# Fitting an antibody to an acidic patch on a PqqD family protein

How does an antibody grip a surface where carboxylates sit among greasy side chains and exposed backbone? Charged groups give up water at a cost, while nonpolar ones need a close fit. The helices and loops of this site, on an HPr-rel-A system PqqD family protein, pose both problems at once.

Target: MALPRFSALPASALKRVSLGGLEAIYHVPSGITHLLAEPVPDLLDALAQLPPGESVTPAQVLALVAERFDIVGDEPGEAPEAVVAERLAELGALGLVVIARDA

Starting antibody Fv: VH: QVQLVESGGGSVQPGRSLRLSCEASGFDFEYSLMHWVRQPPGKGLEWVSSITPSGAKTAYADSVKGRFTISRDNARNSLYLQMNSLRLEDTAFYYCAKLYRYILLGYGSFDYWGQGTLVTVSS VL: QSVLTQPPSASGTPGQRVTISCSGSSSNIDLDDVYWYQQLPGTAPKLLIYRDDERPSGVPDRFSGSRSGTSASLAISGLRSEDEADYYCAARPKPNWLKVVFGTGTKVTVL

Modelled complex:
């Protein structure tokens, strides 16, 4: 099974409004509004920096976000890549990022 | 076990150069924002310079800008400070450090400091 | 450039509460995430407080932090002889998150 890759949704697929410590994110295709806290806005912004349609691995996302942020797992010694991978998979399950697998 | 080990300190005359090195182990150095922080003996802490994980961005205190250059080699887990045109006021312990910054995912502390290496500038 | 001002010293007897202020000016720094260091004699600094009021694992709950506007405060309750150290606040000024500003430092003496 190929490793998952992630990409941003088209900018038109999301409407985002900051509510201070939270962000309301309307997913246009489904009509569902999500009320999400940090770090979702920052992860979505990181993917949006990529050229349109480009997909990346969790390690590549880690490299992007590590320029500005520290990444800490819930347990001592947890690898930062695994932390990012778990969060990206959760966003994919919500439909807020695109998951692709190579054949 | 996290370690940051500085080297390259010593005594030099004003106007001369030194190069400091820091060898890191026990953490993900390649994903860490790294810093040099100095402390004149008996005085307070002063931030000197920072470098992003990729090396693409750097920042310097005004007191050292144009004279000091921070660099890194992620393959060797090493951080460097090239110090040119040294002045009396550059006399200090120089620490290699990973300092706290905004945590995107999770919680906890990430601060790691070396033992410091002494740089003395005197005629 | 940016300066975070602290009192040069503070003192108390064992069991007392000691507070240390950390002030930025509107022209120097917007204090967004203030953090605090403890430096015991002859050692490197140790992170004591982050995100204004969070404690790293292993830091006793008698250390507490707070922030209001451009000012922050560290409190040490139940003062102990082992708390005799230098204390520094720190922050990263906006928008240049690469920079760090340390406070001027406060020497705490236990009488």
């Amino acid at each position: 099974m190929a490793l998952p890759r992630f990409s941003a949704l088209p900018a038109s697929a999301l409407k985002r409004v900051s509510l201070g410590g939270l962000e309301a994110i309307y997913h246009v295709p489904s009509g569902i509004t999500h009320l999400l806290a940090e770090p979702v806005p920052d992860l979505l912004d990181a993917l949006a920096q990529l050229p349109p349609g480009e997909s990346v691995t969790p390690a590549q996302v880690l490299a992007l976000v590590a320029e500005r942020f520290d990444i800490v797992g819930d347990e001592p010694g947890e690898a930062p890549e695994a932390v990012v991978a778990e969060r990206l998979a959760e966003l994919g399950a919500l439909g807020l990022v695109v998951i692709a697998r190579d054949a | 076990q996290v370690q940051l080990v500085e080297s390259g300190g010593g005594s030099v005359q004003p106007g001369r150069s030194l190069r400091l090195s820091c060898e890191a182990s026990g953490f993900d150095f390649e994903y860490s924002l790294m810093h040099w922080v100095r402390q004149p003996p008996g005085k307070g802490l002063e931030w000197v310079s920072s470098i992003t994980p990729s090396g693409a961005k750097t920042a310097y205190a005004d007191s050292v800008k144009g004279r000091f250059t921070i660099s890194r080699d992620n393959a060797r887990n090493s951080l460097y400070l090239q110090m040119n045109s040294l002045r009396l006021e550059d006399t200090a312990f120089y620490y290699c450090a990973k300092l706290y910054r905004y945590i995107l995912l999770g919680y906890g502390s990430f601060d790691y400091w070396g033992q410091g290496t002494l740089v003395t500038v005197s005629s | 450039q940016s300066v975070l001002t602290q009192p040069p010293s503070a003192s108390g007897t064992p069991g007392q509460r000691v507070t240390i202020s950390c002030s930025g000016s509107s022209s120097n720094i917007d204090l967004d995430d203030v953090y605090w260091y403890q430096q015991l004699p002859g050692t490197a600094p140790k992170l004591l407080i982050y995100r204004d009021d969070e404690r790293p694992s292993g830091v006793p709950d008698r250390f507490s932090g707070s922030r209001s506007g451009t000012s922050a405060s560290l409190a040490i309750s139940g003062l102990r002889s082992e708390d005799e150290a230098d204390y520094y606040c720190a922050a990263r000024p906006k928008p240049n998150w690469l920079k760090v500003v340390f406070g001027t430092g406060t020497k705490v003496t236990v009488l």

All structures and binding outcomes here are predictions from modelled interfaces, not measurements. Numbering runs sequentially along each chain. Antibody residues are marked heavy or light, and unmarked residues belong to the target. Each mutant is compared with the parent sequence, the best design so far.

## Heavy P53S, S54F and R101I

In CDR-H2, heavy Pro53 rests on Ala66 and Glu67, and heavy Ser54 hydrogen-bonds to Glu67. In CDR-H3, heavy Arg101 hydrogen-bonds to the backbone from Ala66 to Phe69 and forms a salt bridge with Asp70. Is this mutant a downgrade?

Result: Yes, a large predicted downgrade. No reliable pose emerges. Lost polar bonds are a plausible cause, though the three mutations cannot be separated.

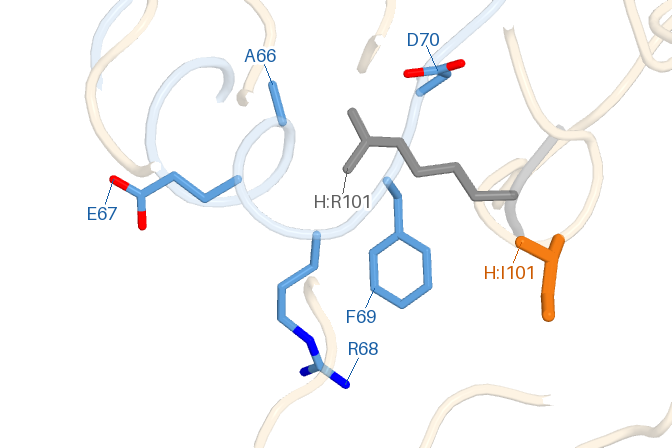
Heavy R101I beside Ala66 to Asp70, with the old side chain gray, the new one orange and target residues blue. Throughout, dashed lines are the polar contacts of just the one model drawn; only those that persist from model to model count as bonds in the text.

## Heavy R101L and G106A

Heavy Arg101 holds that same backbone stretch and Asp70, while heavy Gly106 grazes Val72 and Asp74. Would a colleague be right to expect poorer binding?

Result: Yes, predicted binding is far poorer. The complex cannot be modelled confidently. Leucine has none of arginine's side-chain hydrogen-bond donors, although the added methyl group at heavy 106 may also matter.

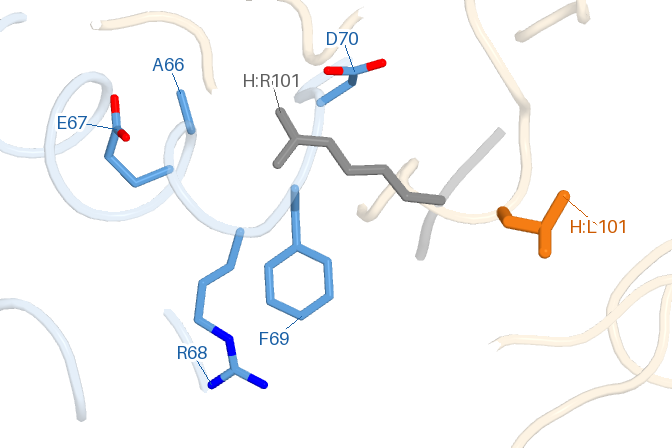
Heavy R101L beside Ala66 to Asp70.

## Heavy L104E

Heavy Leu104 lies against Pro39, Asp42, Val65, Phe69 and Ile71, and pairs its backbone with Asp70. Is binding lower or higher with glutamate?

Result: Lower, by prediction. The pose is uncertain, but a carboxylate probably suits neither the nonpolar neighbours nor Asp42.

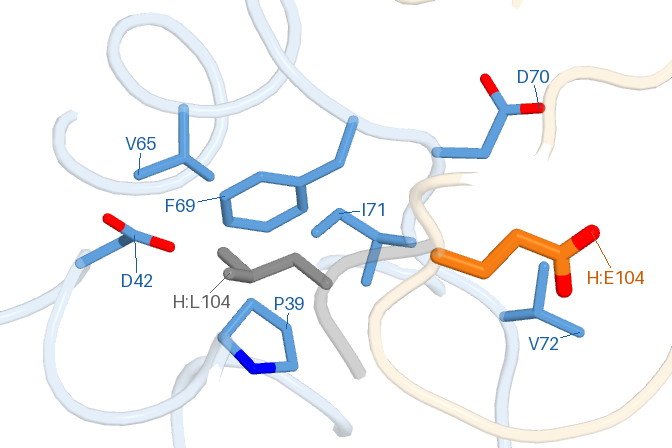
Heavy L104E with Pro39, Asp42, Val65 and Phe69.

## Heavy Y102R and L105G

Heavy Tyr102 hydrogen-bonds to Glu38, leans on Phe69 and pairs its backbone with Asp70. Heavy Leu105 contacts Pro39, Ile71, Val83, Val84 and Arg87, with a backbone bond to Val72. What verdict describes the predicted consequence?

Result: Improvement. Heavy Arg102 forms a salt bridge with Glu38 and keeps the other contacts, despite nearing positively charged Arg68. Heavy Gly105 makes little contact, and heavy Leu104 takes over the bond to Val72 while leaving Asp42. Charge pairing, loop flexibility or both may help. Both mutations enter the parent sequence.

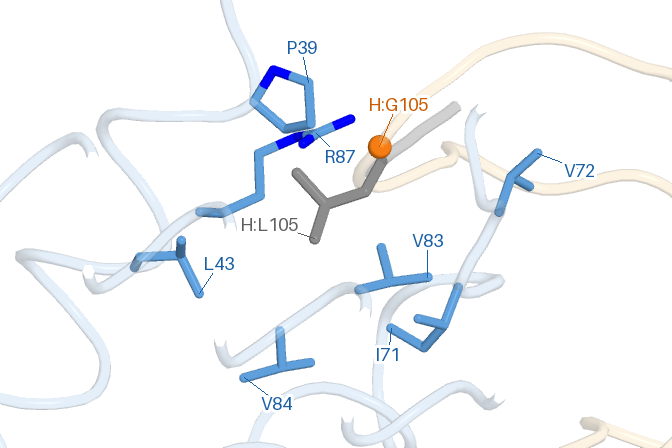
Heavy L105G with Pro39, Ile71, Val83 and Arg87.

## Heavy L104I, G105S and F110N

Heavy Leu104 now touches Pro39, Leu43, Val65 and Phe69, with backbone bonds to Asp70 and Val72. Heavy Gly105 skims Val72, Val83 and Arg87, and heavy Phe110 covers Asp70 and Val72. Do these mutations make a better binder?

Result: No, it is predicted to be about the same. Heavy Ile104 keeps similar packing and heavy Ser105 hydrogen-bonds to Arg87, but heavy Asn110 makes scant contact and backbone bonds to Val72 disappear. Gains and losses may cancel, and the parent sequence stays.

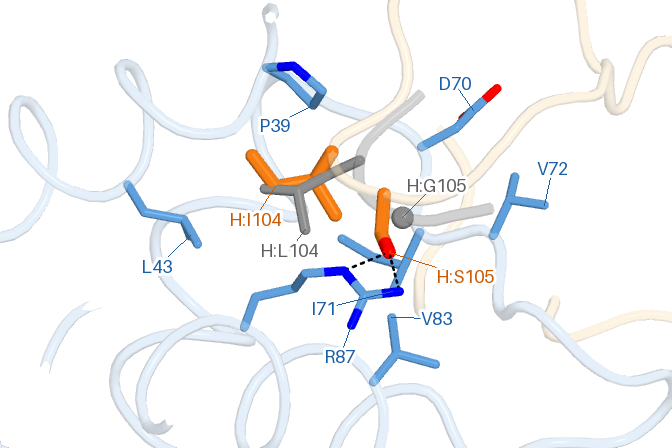
Heavy L104I and G105S with Pro39, Leu43, Val72 and Arg87.

## Heavy K57E

Heavy Lys57, in CDR-H2, has no lasting contact with the target. What does reversing its charge do?

Result: It enhances predicted binding. Heavy Glu57 has no lasting contact either, and heavy Phe110 slips off Asp70, so the contacts do not explain the gain. K57E joins the parent sequence.

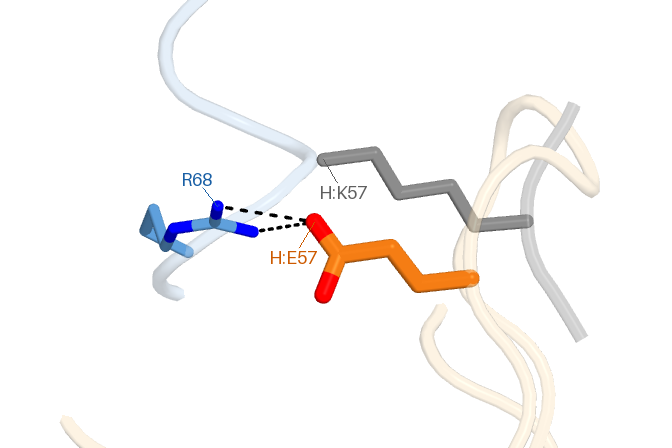
Heavy K57E with Arg68.

## Heavy T52V, A56T and L99E

Heavy Thr52 hydrogen-bonds to Glu67, heavy Ala56 makes no steady contact, and heavy Leu99 brushes Asp70. Should we consider this mutant a downgrade?

Result: Yes, a steep one in the prediction. No dependable pose is found. Valine lacks the hydroxyl that bonds to Glu67, and a glutamate near Asp70 invites repulsion, so either could contribute.

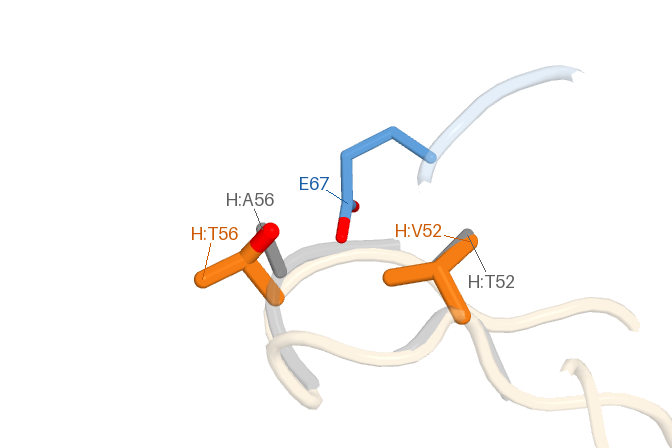
Heavy T52V and A56T with Glu67, the mutant laid onto the earlier design's pose.

## Light W97F

Light Trp97, in CDR-L3, lies against Glu67 and Arg68. A colleague suspects that phenylalanine binds more poorly; is that so?

Result: No, predicted binding is comparable. Light Phe97 keeps only the Arg68 contact, suggesting that the smaller ring suffices. The parent sequence retains tryptophan.

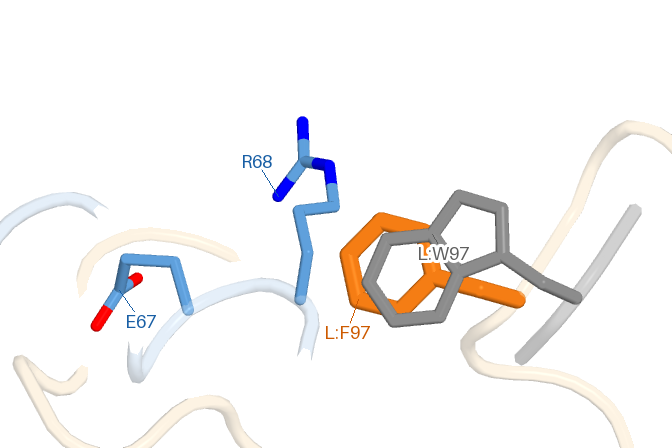
Light W97F with Glu67 and Arg68.

## Heavy P53R

Heavy Pro53 sits on Ala66 and Glu67. Does arginine lower or raise binding?

Result: It lowers predicted binding sharply. The model settles on no clear pose. Although arginine could pair with Glu67, this spot probably depends on proline's compact ring or the loop shape it imposes.

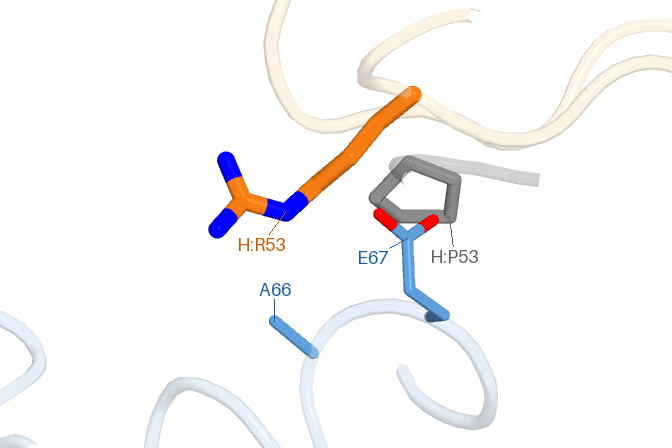
Heavy P53R with Ala66 and Glu67.

## Heavy E57R and R101A

Heavy Glu57 has no steady partner, while heavy Arg101 bonds to Asp70 and the backbone of Ala66, Glu67 and Phe69. What follows?

Result: Decline, and a large predicted one. The placement is unreliable. Alanine cannot supply arginine's network, and heavy 57 regains a positive charge, which fared worse as lysine. Both may hurt.

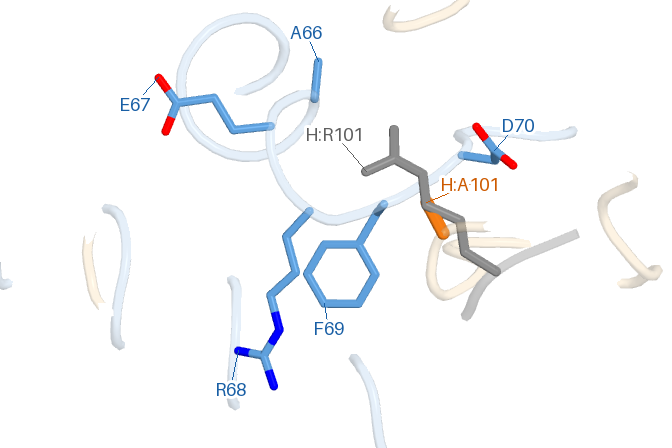
Heavy R101A beside Ala66 to Asp70.

## Heavy K98E, R101Y and L104Y

Heavy Lys98 and heavy Arg101 both form salt bridges with Asp70. Heavy Leu104 nestles against Pro39, Leu43, Phe69, Ile71 and Arg87. Is this mutant a better binder?

Result: No, it is predicted to be much worse. No convincing complex forms in the model. Asp70 loses both positive partners and is offered a like charge, which could obscure any effect of heavy Tyr104.

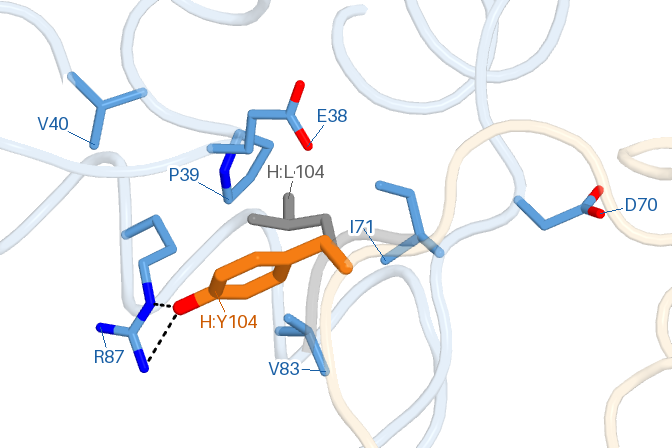
Heavy L104Y with Pro39, Ile71, Val83 and Arg87.

## Heavy P53R and K98Y

Heavy Pro53 contacts Ala66 and Glu67, and heavy Lys98 pairs with Asp70. How does replacing both affect binding?

Result: It severely impairs predicted binding. The pose is unresolved. P53R is similarly damaging alone, so we learn little about heavy Tyr98, although it cannot form a salt bridge.

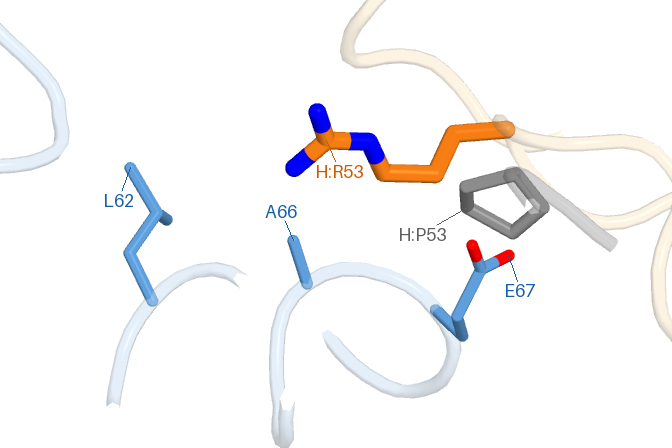
Heavy P53R with Leu62, Ala66 and Glu67.

## Heavy L104V

Heavy Leu104 touches Pro39, Leu43, Phe69, Ile71 and Arg87, with backbone bonds to Asp70 and Val72. Is valine a downgrade?

Result: No, the prediction is essentially a lateral move. Heavy Val104 keeps both backbone bonds and rests on Glu38, Pro39 and Phe69, while heavy Arg102 regains a Glu38 salt bridge that comes and goes between models. Leucine's extra reach seems dispensable, but the parent sequence stays.

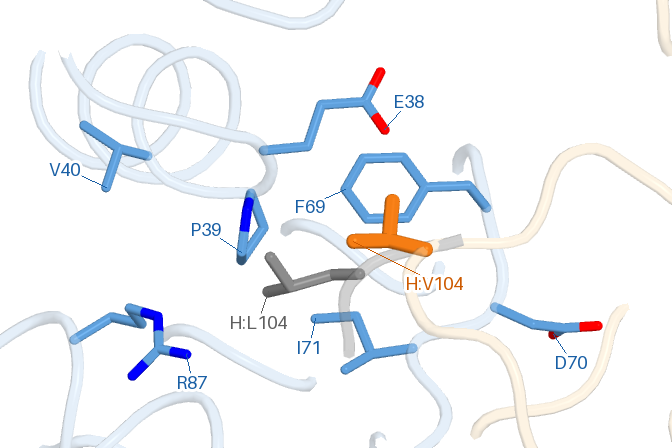
Heavy L104V with Glu38, Pro39 and Phe69.

## Heavy R101V and Y107V

Heavy Arg101 grips Asp70 and the neighbouring backbone. Heavy Tyr107 lies along Asp74, Glu75 and Pro76 and pairs its backbone with Gly73. Is a colleague who expects weaker binding correct?

Result: Yes, predicted binding is far weaker. Heavy Val101 touches Phe69 and Asp70 without polar bonds, and heavy Val107 merely grazes Val72. Added contacts from heavy Arg102 to Glu38 and heavy Phe110 to Asp70 apparently cannot compensate.

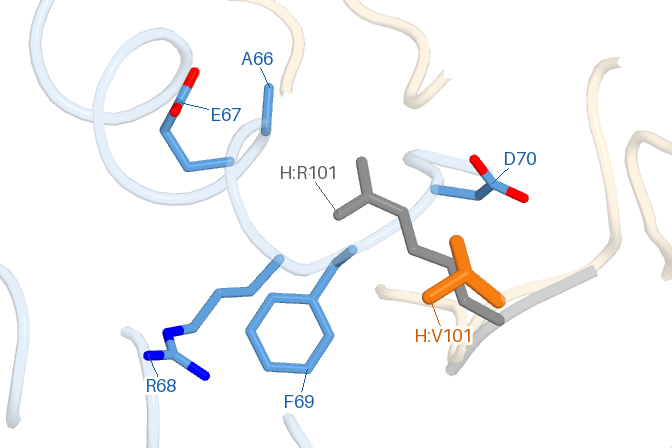
Heavy R101V beside Ala66 to Asp70.

## Heavy Y31F and P53D

Heavy Tyr31, in CDR-H1, lies on Leu62 and Ala66, next to heavy Pro53 on Ala66 and Glu67. Is binding lower or higher after these mutations?

Result: Much lower in the model. Heavy Phe31 moves to the stretch from Gly77 to Pro80, heavy Asp53 only skims Pro80, and heavy Thr52 and Ser54 both lose their bonds to Glu67. Losing proline's shape and adding an acid near Glu67 may drive the shift, though the missing tyrosine hydroxyl could contribute.

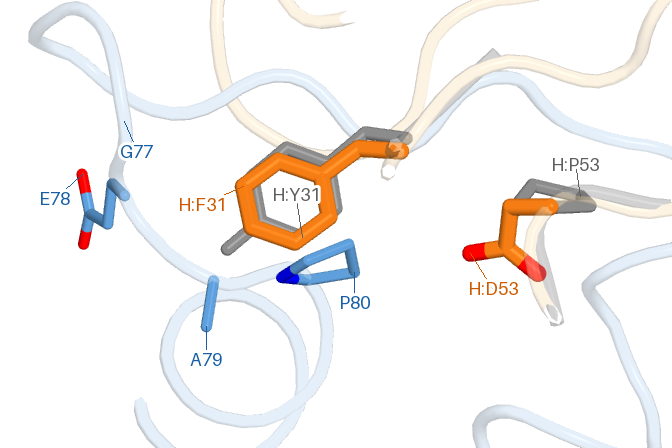
Heavy Y31F and P53D with Gly77 to Pro80, the old binder laid onto the new pose.

## Heavy S54T and E57F

Heavy Ser54 bonds to Glu67 through both backbone and side chain, whereas heavy Glu57 has no stable contact. Which word sums up the effect?

Result: Decline, predicted to be severe. There is no trustworthy pose. Threonine keeps a hydroxyl, but its methyl group may crowd Glu67, or phenylalanine may forfeit the benefit of heavy Glu57.

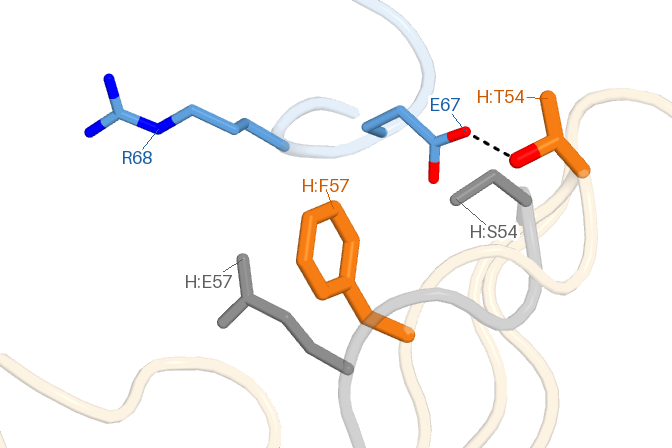
Heavy S54T and E57F with Glu67 and Arg68.

## Heavy L104P, G108Y and F110N

Heavy Leu104 packs around Pro39 and Phe69, with backbone bonds to Asp70 and Val72. Heavy Gly108 has no steady contact, and heavy Phe110 touches Val72. Does this combination make a better binder?

Result: Yes, it is predicted to. Heavy Pro104 gives up the backbone bonds but fits against Glu38, Pro39, Asp42 and Phe69. Heavy Tyr108 covers Val72, heavy Asn110 hydrogen-bonds to Asp70, and heavy Arg102 pairs with Glu38. Proline may stiffen the loop while tyrosine takes over phenylalanine's job, but no single mutation can claim the gain. All three enter the parent sequence.

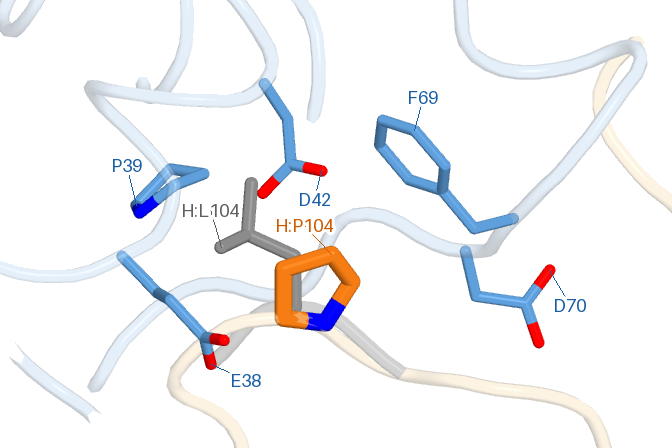
Heavy L104P with Glu38, Pro39, Asp42 and Phe69, the old binder laid onto the new pose.

## Heavy E57Q and G105S

Heavy Glu57 now sits near the like charge of Glu67, and the backbone of heavy Gly105 hydrogen-bonds to Glu38. What do these mutations do to binding?

Result: They greatly impair predicted binding. Heavy Gln57 removes the like-charge pairing, but heavy Ser105 loses the Glu38 bond. Heavy Arg102 also loses a salt bridge with Asp42, and heavy Ile103 leaves Val72. Serine appeared earlier in a neutral mutant, so glycine may matter specifically after heavy Pro104. Losing heavy Glu57 may also cost something.

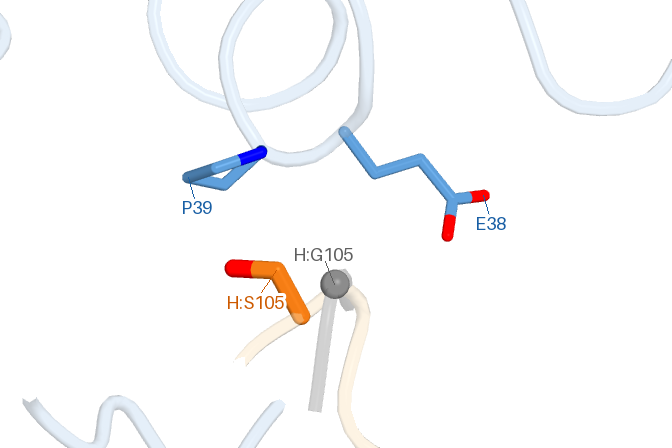
Heavy G105S with Glu38 and Pro39.

## What this target wants

The best design carries heavy K57E, Y102R, L104P, L105G, G108Y and F110N. It is predicted to bind far better than the start, with moderate confidence in the modelled interface.

Final sequence: VH: QVQLVESGGGSVQPGRSLRLSCEASGFDFEYSLMHWVRQPPGKGLEWVSSITPSGAETAYADSVKGRFTISRDNARNSLYLQMNSLRLEDTAFYYCAKLYRRIPGGYYSNDYWGQGTLVTVSS VL: QSVLTQPPSASGTPGQRVTISCSGSSSNIDLDDVYWYQQLPGTAPKLLIYRDDERPSGVPDRFSGSRSGTSASLAISGLRSEDEADYYCAARPKPNWLKVVFGTGTKVTVL

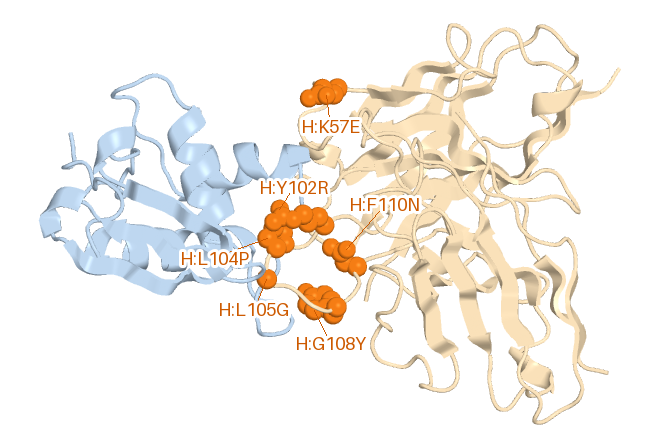
The final complex, with the target pale blue, the binder pale orange and side chains that differ from the start as orange spheres.

The predictions favor positive and polar partners for the target's acids. Heavy Lys98, Arg101 and Asn110 surround Asp70, while heavy Arg102 reaches Glu38 and Asp42. Heavy Arg101 also bonds to exposed backbone, and every mutant replacing it fares far worse, though always alongside other mutations.

At Glu67, they favor small hydroxyl side chains at heavy Thr52 and Ser54, with heavy Pro53 between them and heavy Tyr31 on Leu62 and Ala66. Glutamate is preferred to lysine at heavy 57, for reasons the contacts leave open.

For packing, they favor a modest nonpolar residue at heavy 104 against Pro39 and Phe69, with glycine following when it is proline. Heavy Ile103 and Tyr108 cover Val72, and either tryptophan or phenylalanine serves at light 97 against Arg68.

The predictions argue against an acid at heavy 104, a charged residue in place of heavy Pro53, and stripping Glu67 or Asp70 of their polar partners.